A binding site that mixes exposed hydrocarbon with charged side chains poses a double problem: a partner has to cover the greasy parts while giving any polar group it buries a substitute for water. The site considered here was such a surface, on the putative bacterial twitching motility protein PilT, and the binder was a 76-residue miniprotein. All structures and outcomes described here came from a model's predictions, and none from experiment.

Target sequence: MKAVLDTNVLVAGLRSTQGVSHQLLLLENLGQRFTPLLSVPLFLEYEAVLKRSETGVPLAHQDVEIFLDMVLRHAEAVRLYYLWRPVLPDPGDDMVLELAIGGNAAAIVTFNTRDFAEGSKRFGIPILTPREFWRILQRTPT

Starting binder: MTEKELILLAAAFRRKARALGDDDVRIKYGEDEPEGVRYGVRLGDKVVSIFFPYDEDMDELLDKRVKEFVARKRAQ

This is the structural model for those sequences.
Amino acid sequence: MKAVLDTNVLVAGLRSTQGVSHQLLLLENLGQRFTPLLSVPLFLEYEAVLKRSETGVPLAHQDVEIFLDMVLRHAEAVRLYYLWRPVLPDPGDDMVLELAIGGNAAAIVTFNTRDFAEGSKRFGIPILTPREFWRILQRTPT
Amino acid sequence: MTEKELILLAAAFRRKARALGDDDVRIKYGEDEPEGVRYGVRLGDKVVSIFFPYDEDMDELLDKRVKEFVARKRAQ
Repeated sequence: MKAVLDTNVLVAGLRSTQGVSHQLLLLENLGQRFTPLLSVPLFLEYEAVLKRSETGVPLAHQDVEIFLDMVLRHAEAVRLYYLWRPVLPDPGDDMVLELAIGGNAAAIVTFNTRDFAEGSKRFGIPILTPREFWRILQRTPT
Repeated sequence: MTEKELILLAAAFRRKARALGDDDVRIKYGEDEPEGVRYGVRLGDKVVSIFFPYDEDMDELLDKRVKEFVARKRAQ
């Protein structure tokens, strides 16, 4: 099952071990129970956000790089072409939607489901919270 | 070059730009062409092309392209 993880899922999973977002990032799930999709812009977005001090992720920059290299190792990398198309209210969210379309994702996983509602309706891609996605993974045989 | 290698080269470009004081480099896409790698990089309101030919030393190109881009961005 292919999925695009919005950046806020990584932030939540690295800030706390107590939630579903953290479970999705464990190697028993990441690349095993689902395949995370990555693109050039999304990977760079992850690194930028996770390295910002105000984000509150308790990792040094070198450890952020190690973590992201691990995510990439277990991901399917998707080539995206530049498209001039403002579809979503936040232009930063367009990179997540573009990846989901280009990579034929089964879902976009995000806490900001409203930000993707128009894209979901237009392109038929389910927008799920981490908890909703986790519930689907738990019902799927390994 | 694989798509994962394209991602890592893009990350290296951005990491070196950060070392030069620019932490807002936005790479929109990357393409593997027969003669090299091409990235679309945001510069103000537009996307500019940065090309890495395979015929040249990639480490030297990376340093050169980063310095050129950061200087170009600062001149705006």

The binder's first helix lay across the site, with Ile7, Leu8 and Ala11 against a patch that included the target's Val40, Phe43 and Leu72. Polar side chains flanked this center, and Tyr29, on the binder's first strand, reached the target's Tyr82. Each mutant was compared with the parent sequence, meaning the best design up to that point.

Leu6Met/Ala11Met/Arg18Gln made the binder less likely to bind, by the model, and yielded no reliable pose. In the first helix, Leu6 and Arg18 had only grazed the target, whereas Ala11 rested on its Phe43. Methionine may have been too bulky there, though the edits could not be separated.

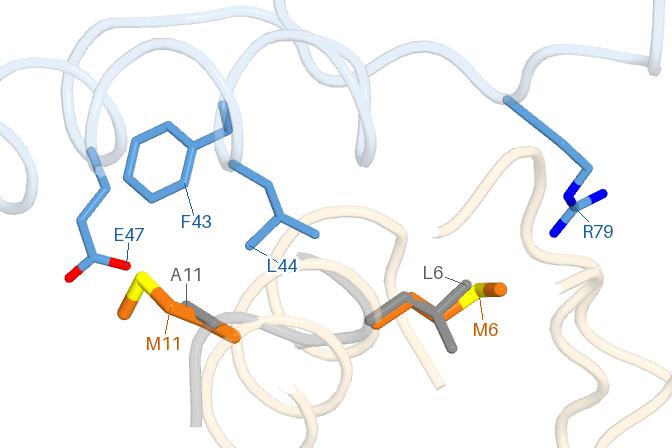
Ala11Met and Leu6Met near target Phe43, Leu44, Glu47 and Arg79, with old side chains in gray, new ones in orange and target residues in blue. Here and below, any dashes link polar atoms that lie close in one sampled model; only those that persist from model to model count as bonds in the text.

With Lys4Asp, the predicted chance of binding fell sharply, and the model could not place the binder with confidence. Lys4, early in the helix, had lain against the target's Leu72 and hydrogen-bonded to the backbone of Leu72, Arg73 and Ala75. Backbone carbonyls exposed at the end of a helix welcome a positive donor, a role that short, negative aspartate cannot fill.

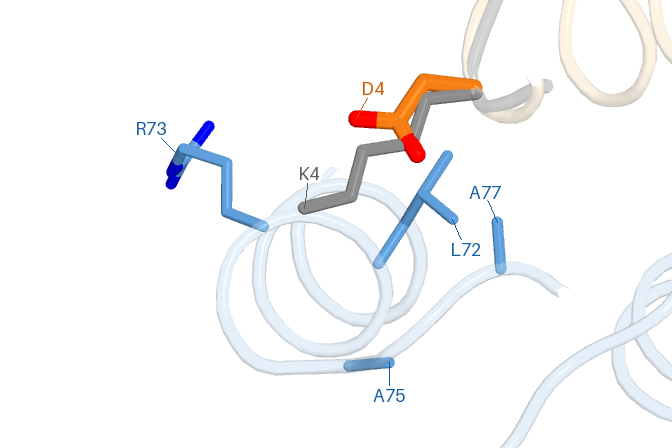
Lys4Asp beside target Leu72, Arg73, Ala75 and Ala77.

Lys4Tyr was less likely to bind, by the model, and its pose was also uncertain. Tyrosine can donate a hydrogen bond, but a neutral hydroxyl on a rigid ring was probably a poor substitute for lysine's flexible, charged tip.

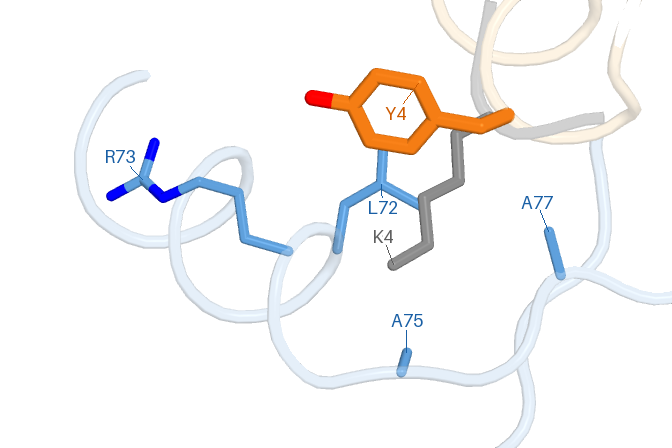
Lys4Tyr with target Leu72, Arg73, Ala75 and Ala77.

The model judged Met1Tyr/Lys4Arg/Arg15Lys less likely to bind and settled on no dependable arrangement. Met1 had merely brushed the target's Arg79, while Arg15, farther along the helix, formed salt bridges with the target's Glu47 and Glu65. Positions 4 and 15 both stayed positive, so shape may have mattered as well as charge, but no single edit could be blamed.

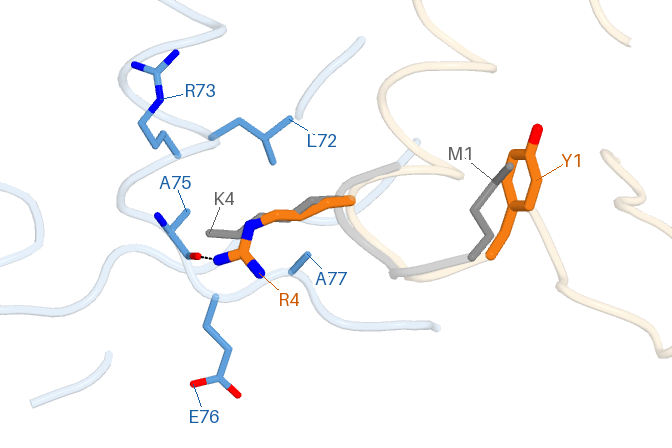
Lys4Arg and Met1Tyr near target Leu72, Arg73, Ala75, Glu76 and Ala77.

Arg14Trp was far more likely to bind, by the model, and became the parent sequence. From the first helix, arginine had touched the target's Leu44 and Ala48 and hydrogen-bonded to the Leu44 backbone. Tryptophan gave up that bond but covered Leu44, Glu47, Ala48 and Lys51. Even charged residues have hydrocarbon stems, and the broad indole ring probably profited from burying this whole stretch of target helix.

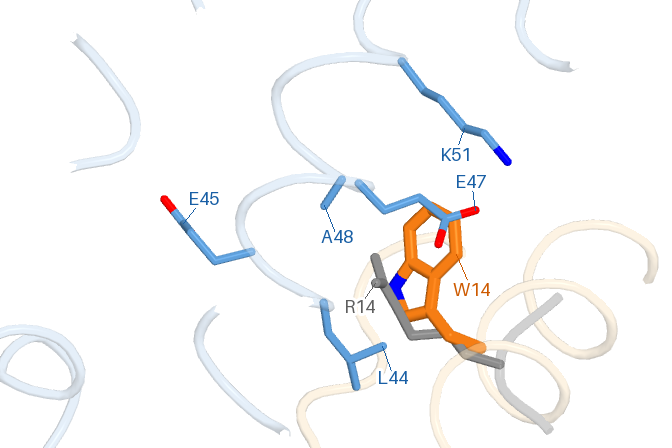
Arg14Trp against target Leu44, Glu47, Ala48 and Lys51.

Lys4Arg/Arg26Glu/Gly30Ala left the binder much less likely to bind in the prediction. Arg4 kept the backbone bonds to the target's Leu72 and Ala75 but missed Arg73, suggesting that its flat guanidinium fitted less well than lysine's compact tip. The other edits, in a loop and the first strand, changed little at the interface but could still have contributed.

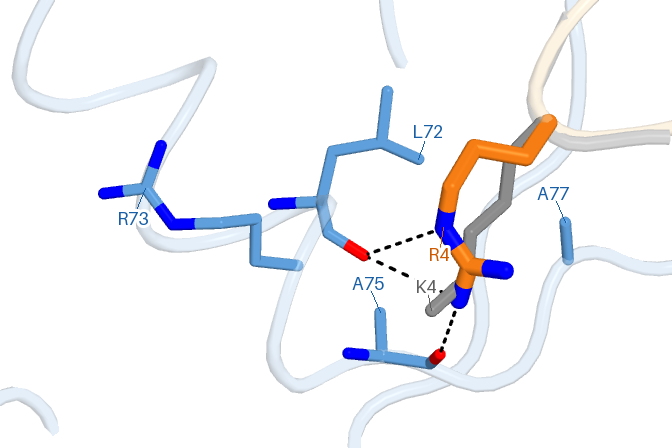
Lys4Arg near target Leu72, Arg73, Ala75 and Ala77.

For Met1Leu/Glu3Trp/Lys4Arg, modelled binding became far less likely. The binder's Glu3 had touched the target's Ala77 and paired with Arg79, whereas tryptophan only leaned on Arg79, without the salt bridge. Arg4 again missed the target's Arg73, and Leu1 made no lasting contact. Either polar loss might have been costly.

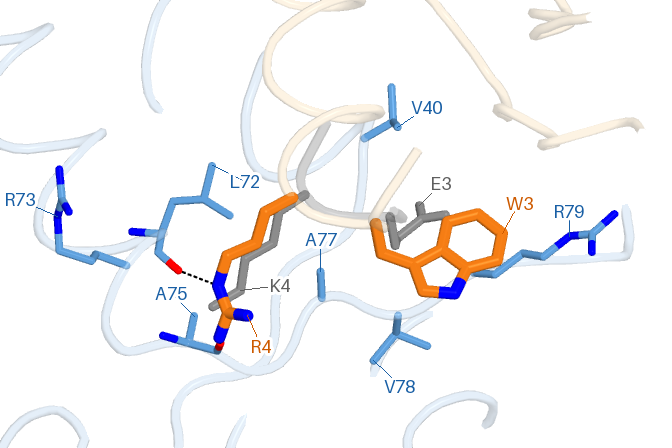
Lys4Arg and Glu3Trp among target Leu72, Arg73, Ala75, Ala77 and Arg79.

Arg15Lys alone was much less likely to bind, by the model. Lysine held on to the target's Glu65 but lost Glu47. Arginine is longer and spreads its charge over several nitrogens, which probably let it span carboxylates that lysine could not reach together.

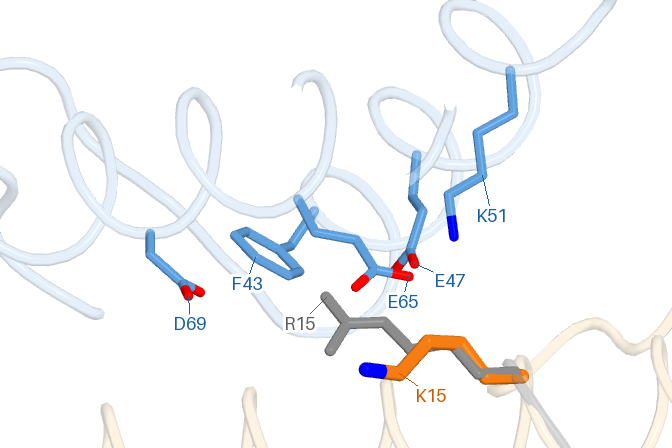
Arg15Lys near target Glu47, Lys51, Glu65 and Asp69.

Ala11Pro steeply lowered the predicted likelihood of binding, leaving no trustworthy pose. Proline lacks the amide hydrogen that a mid-helix residue needs, so it probably distorted the binder just where alanine had met the target's Phe43.

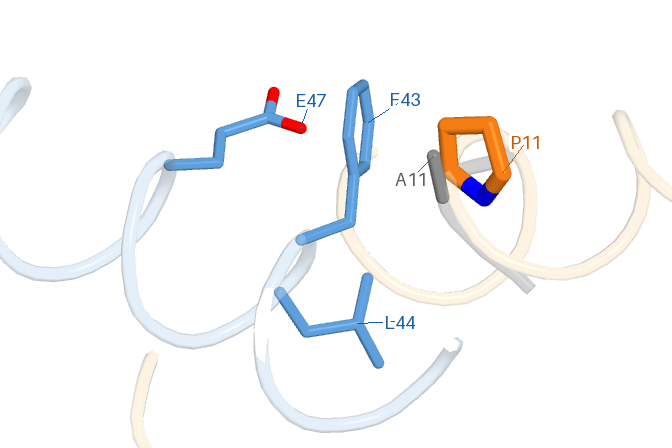
Ala11Pro, laid onto the parent's pose, near target Phe43, Leu44 and Glu47.

The model rated Ile7Asp/Arg18Ala/Lys28Gln far less likely to bind and could not position it reliably. Ile7 had nestled among the target's Leu38, Ser39, Val40, Phe43 and Leu72, while the binder's Arg18 and Lys28 were peripheral. Burying a carboxylate in that oily hollow was the likeliest cause, although it was not tested alone.

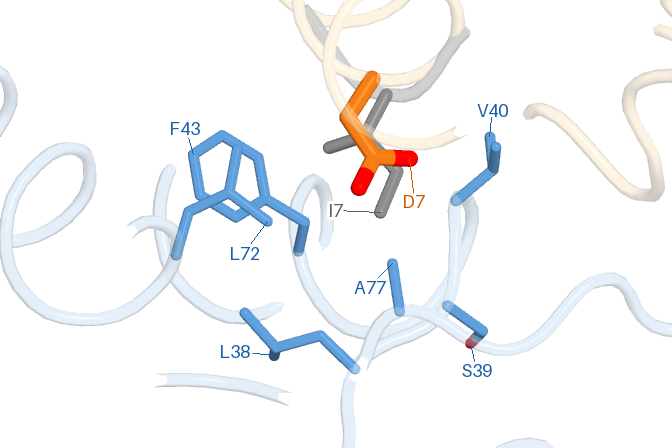
Ile7Asp, overlaid on the parent's pose, among target Leu38, Ser39, Val40, Phe43 and Leu72.

Arg26Glu was less likely to bind, by the model. Neither side chain at this loop position held any contact with the target, though the binder's Tyr29 slipped off the target's Tyr82. Local contacts did not explain the result.

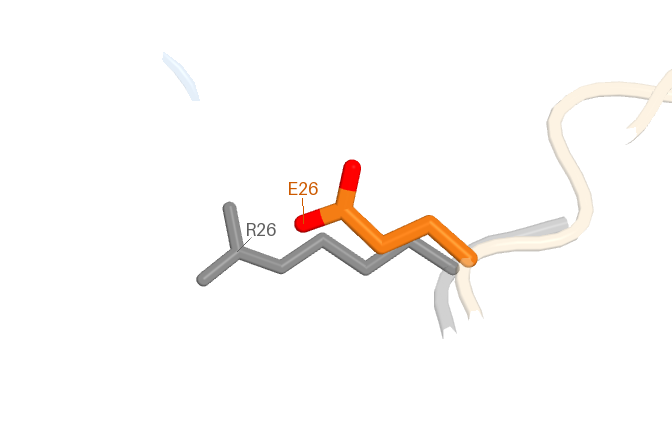
Arg26Glu, with no target residue close enough to be drawn.

With Lys4Glu/Leu6Gln/Ala11Glu, binding was predicted to be much less likely. Glu4 still touched the target's Leu72 but made none of lysine's backbone bonds, and Gln6 stayed marginal. Glu11 reached the target's Phe43, Leu44 and Glu47, bringing like charges together, while the binder's Trp14 and Arg15 each lost some packing. A new salt bridge from binder Asp32 to target Arg79 evidently did not compensate.

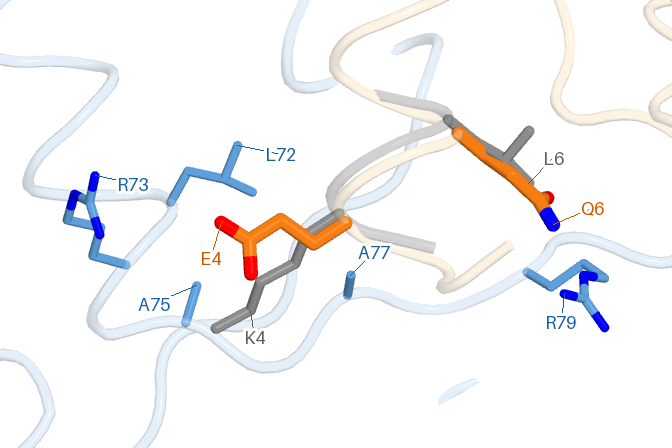
Lys4Glu and Leu6Gln near target Leu72, Arg73, Ala75 and Arg79.

Ala10Val made the binder far less likely to bind, by the model. Alanine had rested on the target's Val40, and valine reached Leu44 too, but the binder's Trp14 came away from the target's Glu47, Ala48 and Lys51. The branched side chain may have wedged the helix out of position, at a cost that new salt bridges elsewhere did not repay.

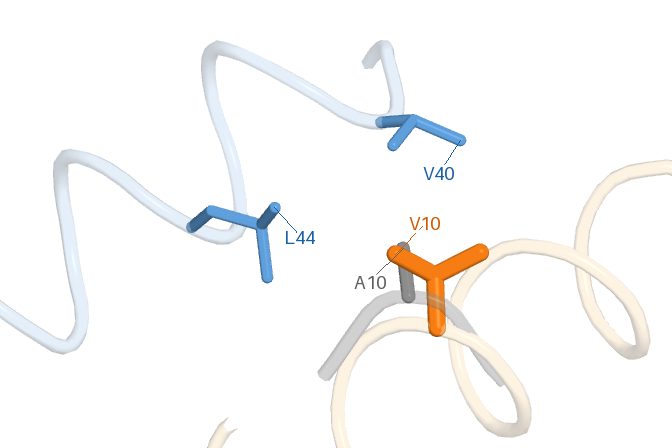
Ala10Val against target Val40 and Leu44.

Leu8Glu reduced the modelled chance of binding. Glutamate still touched the target's Leu72, but the binder's Lys4 no longer packed there. Despite contacts gained elsewhere, a carboxylate was probably a poorer cover for Leu72 than leucine, especially near the target's acidic Asp69.

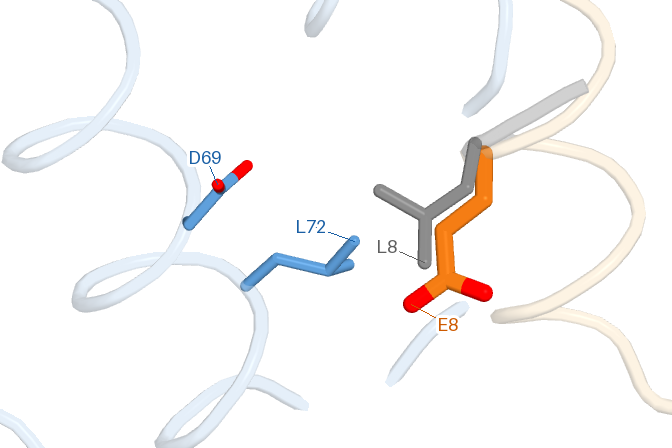
Leu8Glu beside target Asp69 and Leu72.

Glu3Asp/Arg18Tyr/Arg42Tyr was more likely to bind, by the model, and was carried forward as the parent sequence. Asp3 preserved the contacts with the target's Ala77 and Arg79. Tyr18 lay against the target's His61 and hydrogen-bonded to it, where arginine had hardly touched, while Tyr42, on the second strand, had no stable target contact. The binder's Leu6, Arg15 and Lys28 also engaged the target's Arg79, Asp69 and Tyr82, respectively. Tyr18 offered a plausible explanation, but the gain belonged to the edits as a group.

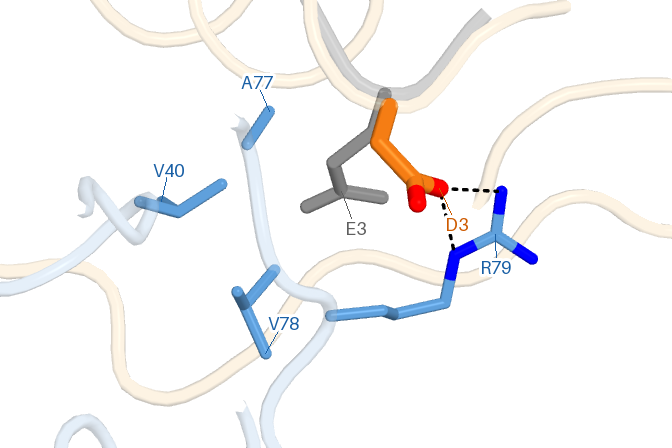
Glu3Asp near target Val40, Ala77, Val78 and Arg79.

Leu8Lys/Arg15Leu/Lys28Ser came out much less likely to bind in the model. Lys8 stayed on the target's Leu72 and paired with Asp69, but Leu15 forfeited the salt bridges to the target's Glu47, Glu65 and Asp69, and Ser28 let go of its Tyr82. Leaving that acidic cluster facing a leucine probably accounted for part of the loss.

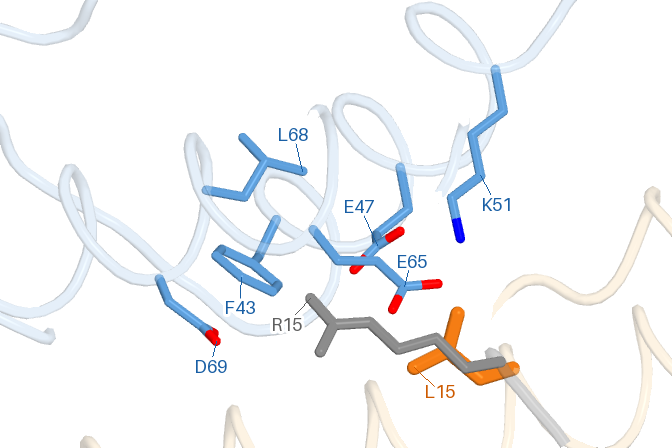
Arg15Leu facing target Glu47, Lys51, Glu65 and Asp69.

After Tyr29Arg, the predicted likelihood of binding dropped a long way. The strand residue left the target's Tyr82 and settled against Arg79, a like charge, and the binder's Arg15 lost its bridge to the target's Glu65. Lost aromatic packing and added repulsion probably outweighed a new pairing of binder Asp32 with target Arg79.

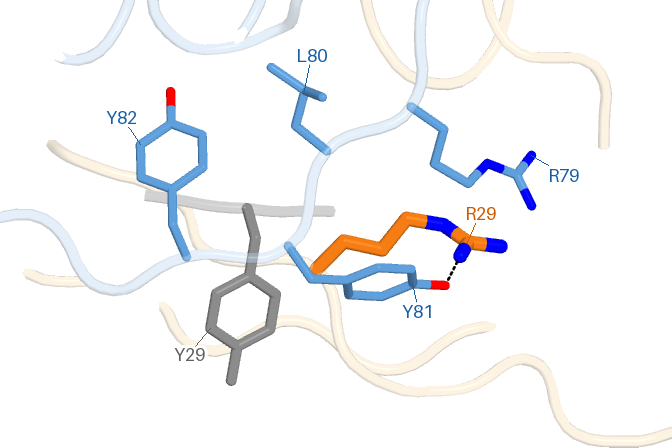
Tyr29Arg near target Arg79, Leu80, Tyr81 and Tyr82.

Asp3Glu/Trp14Leu/Arg15Lys was far less likely to bind, by the model, and had no convincing pose. Glutamate had served at position 3 in earlier parents, so suspicion fell on the smaller side chain at 14 and on Lys15, which had already been unfavorable alone.

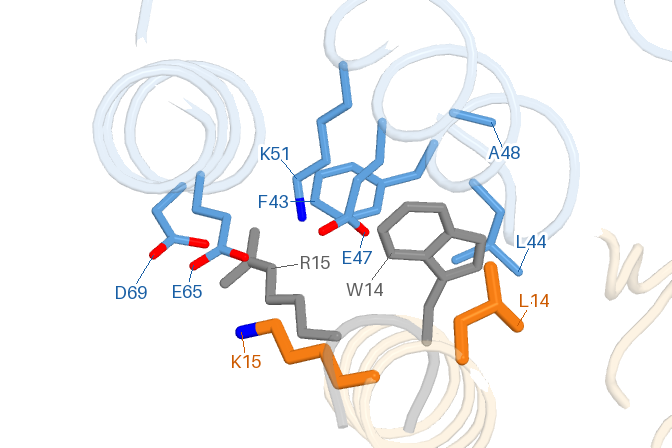
Arg15Lys and Trp14Leu near target Leu44, Glu47, Ala48, Lys51 and Glu65.

The model found Trp14Lys much less likely to bind. Lysine retained only the target's Leu44, uncovering Glu47, Ala48 and Lys51, and the binder's Tyr18 lost its packing on the target's His61. Like the original arginine, a slender charged chain apparently could not do the work of a broad ring.

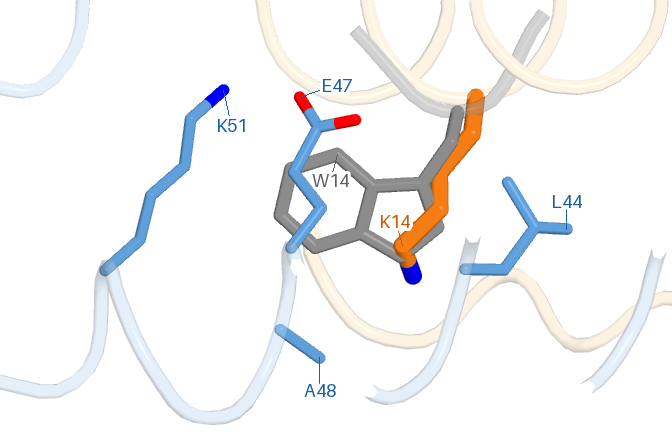
Trp14Lys beside target Leu44, Glu47, Ala48 and Lys51.

The best design overall carried Glu3Asp/Arg14Trp/Arg18Tyr/Arg42Tyr. By the model it was far more likely to bind than the starting design, and its interface was predicted with confidence.

Final binder: MTDKELILLAAAFWRKAYALGDDDVRIKYGEDEPEGVRYGVYLGDKVVSIFFPYDEDMDELLDKRVKEFVARKRAQ

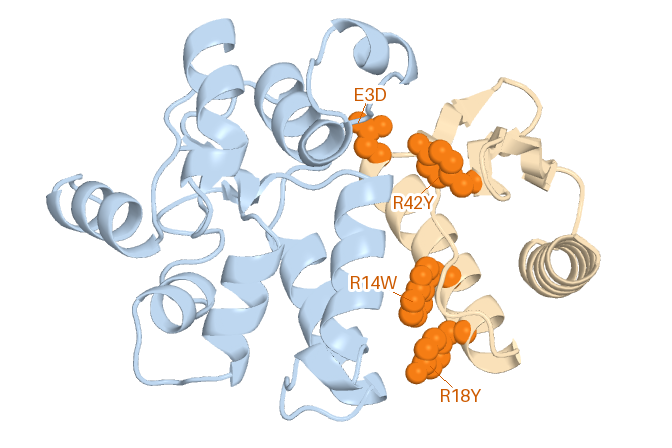
The whole final complex, with the target in pale blue, the binder in pale orange and side chains that differ from the start as orange spheres.

For this target, the predictions favored a helix with a close-fitting nonpolar center: Ile7 in the hollow between the target's Val40, Phe43 and Leu72, Leu8 on Leu72, and small alanines at binder positions 10 and 11. Beside these, they favored a broad tryptophan at 14, covering the target helix from Leu44 to Lys51. The polar anchors appeared to need particular shapes, with lysine at binder position 4 for the target backbone at Leu72, Arg73 and Ala75, and arginine at 15 for the target's Glu47, Glu65 and Asp69. At the edges they favored Tyr29 on the target's Tyr82 and, on less direct evidence, an acid at 3 for its Arg79 and tyrosine at 18 for its His61. They disfavored acids at binder position 4 or in the nonpolar center, extra bulk or proline where the alanines sat, a positive charge at 29, and the assumption that lysine and arginine are interchangeable.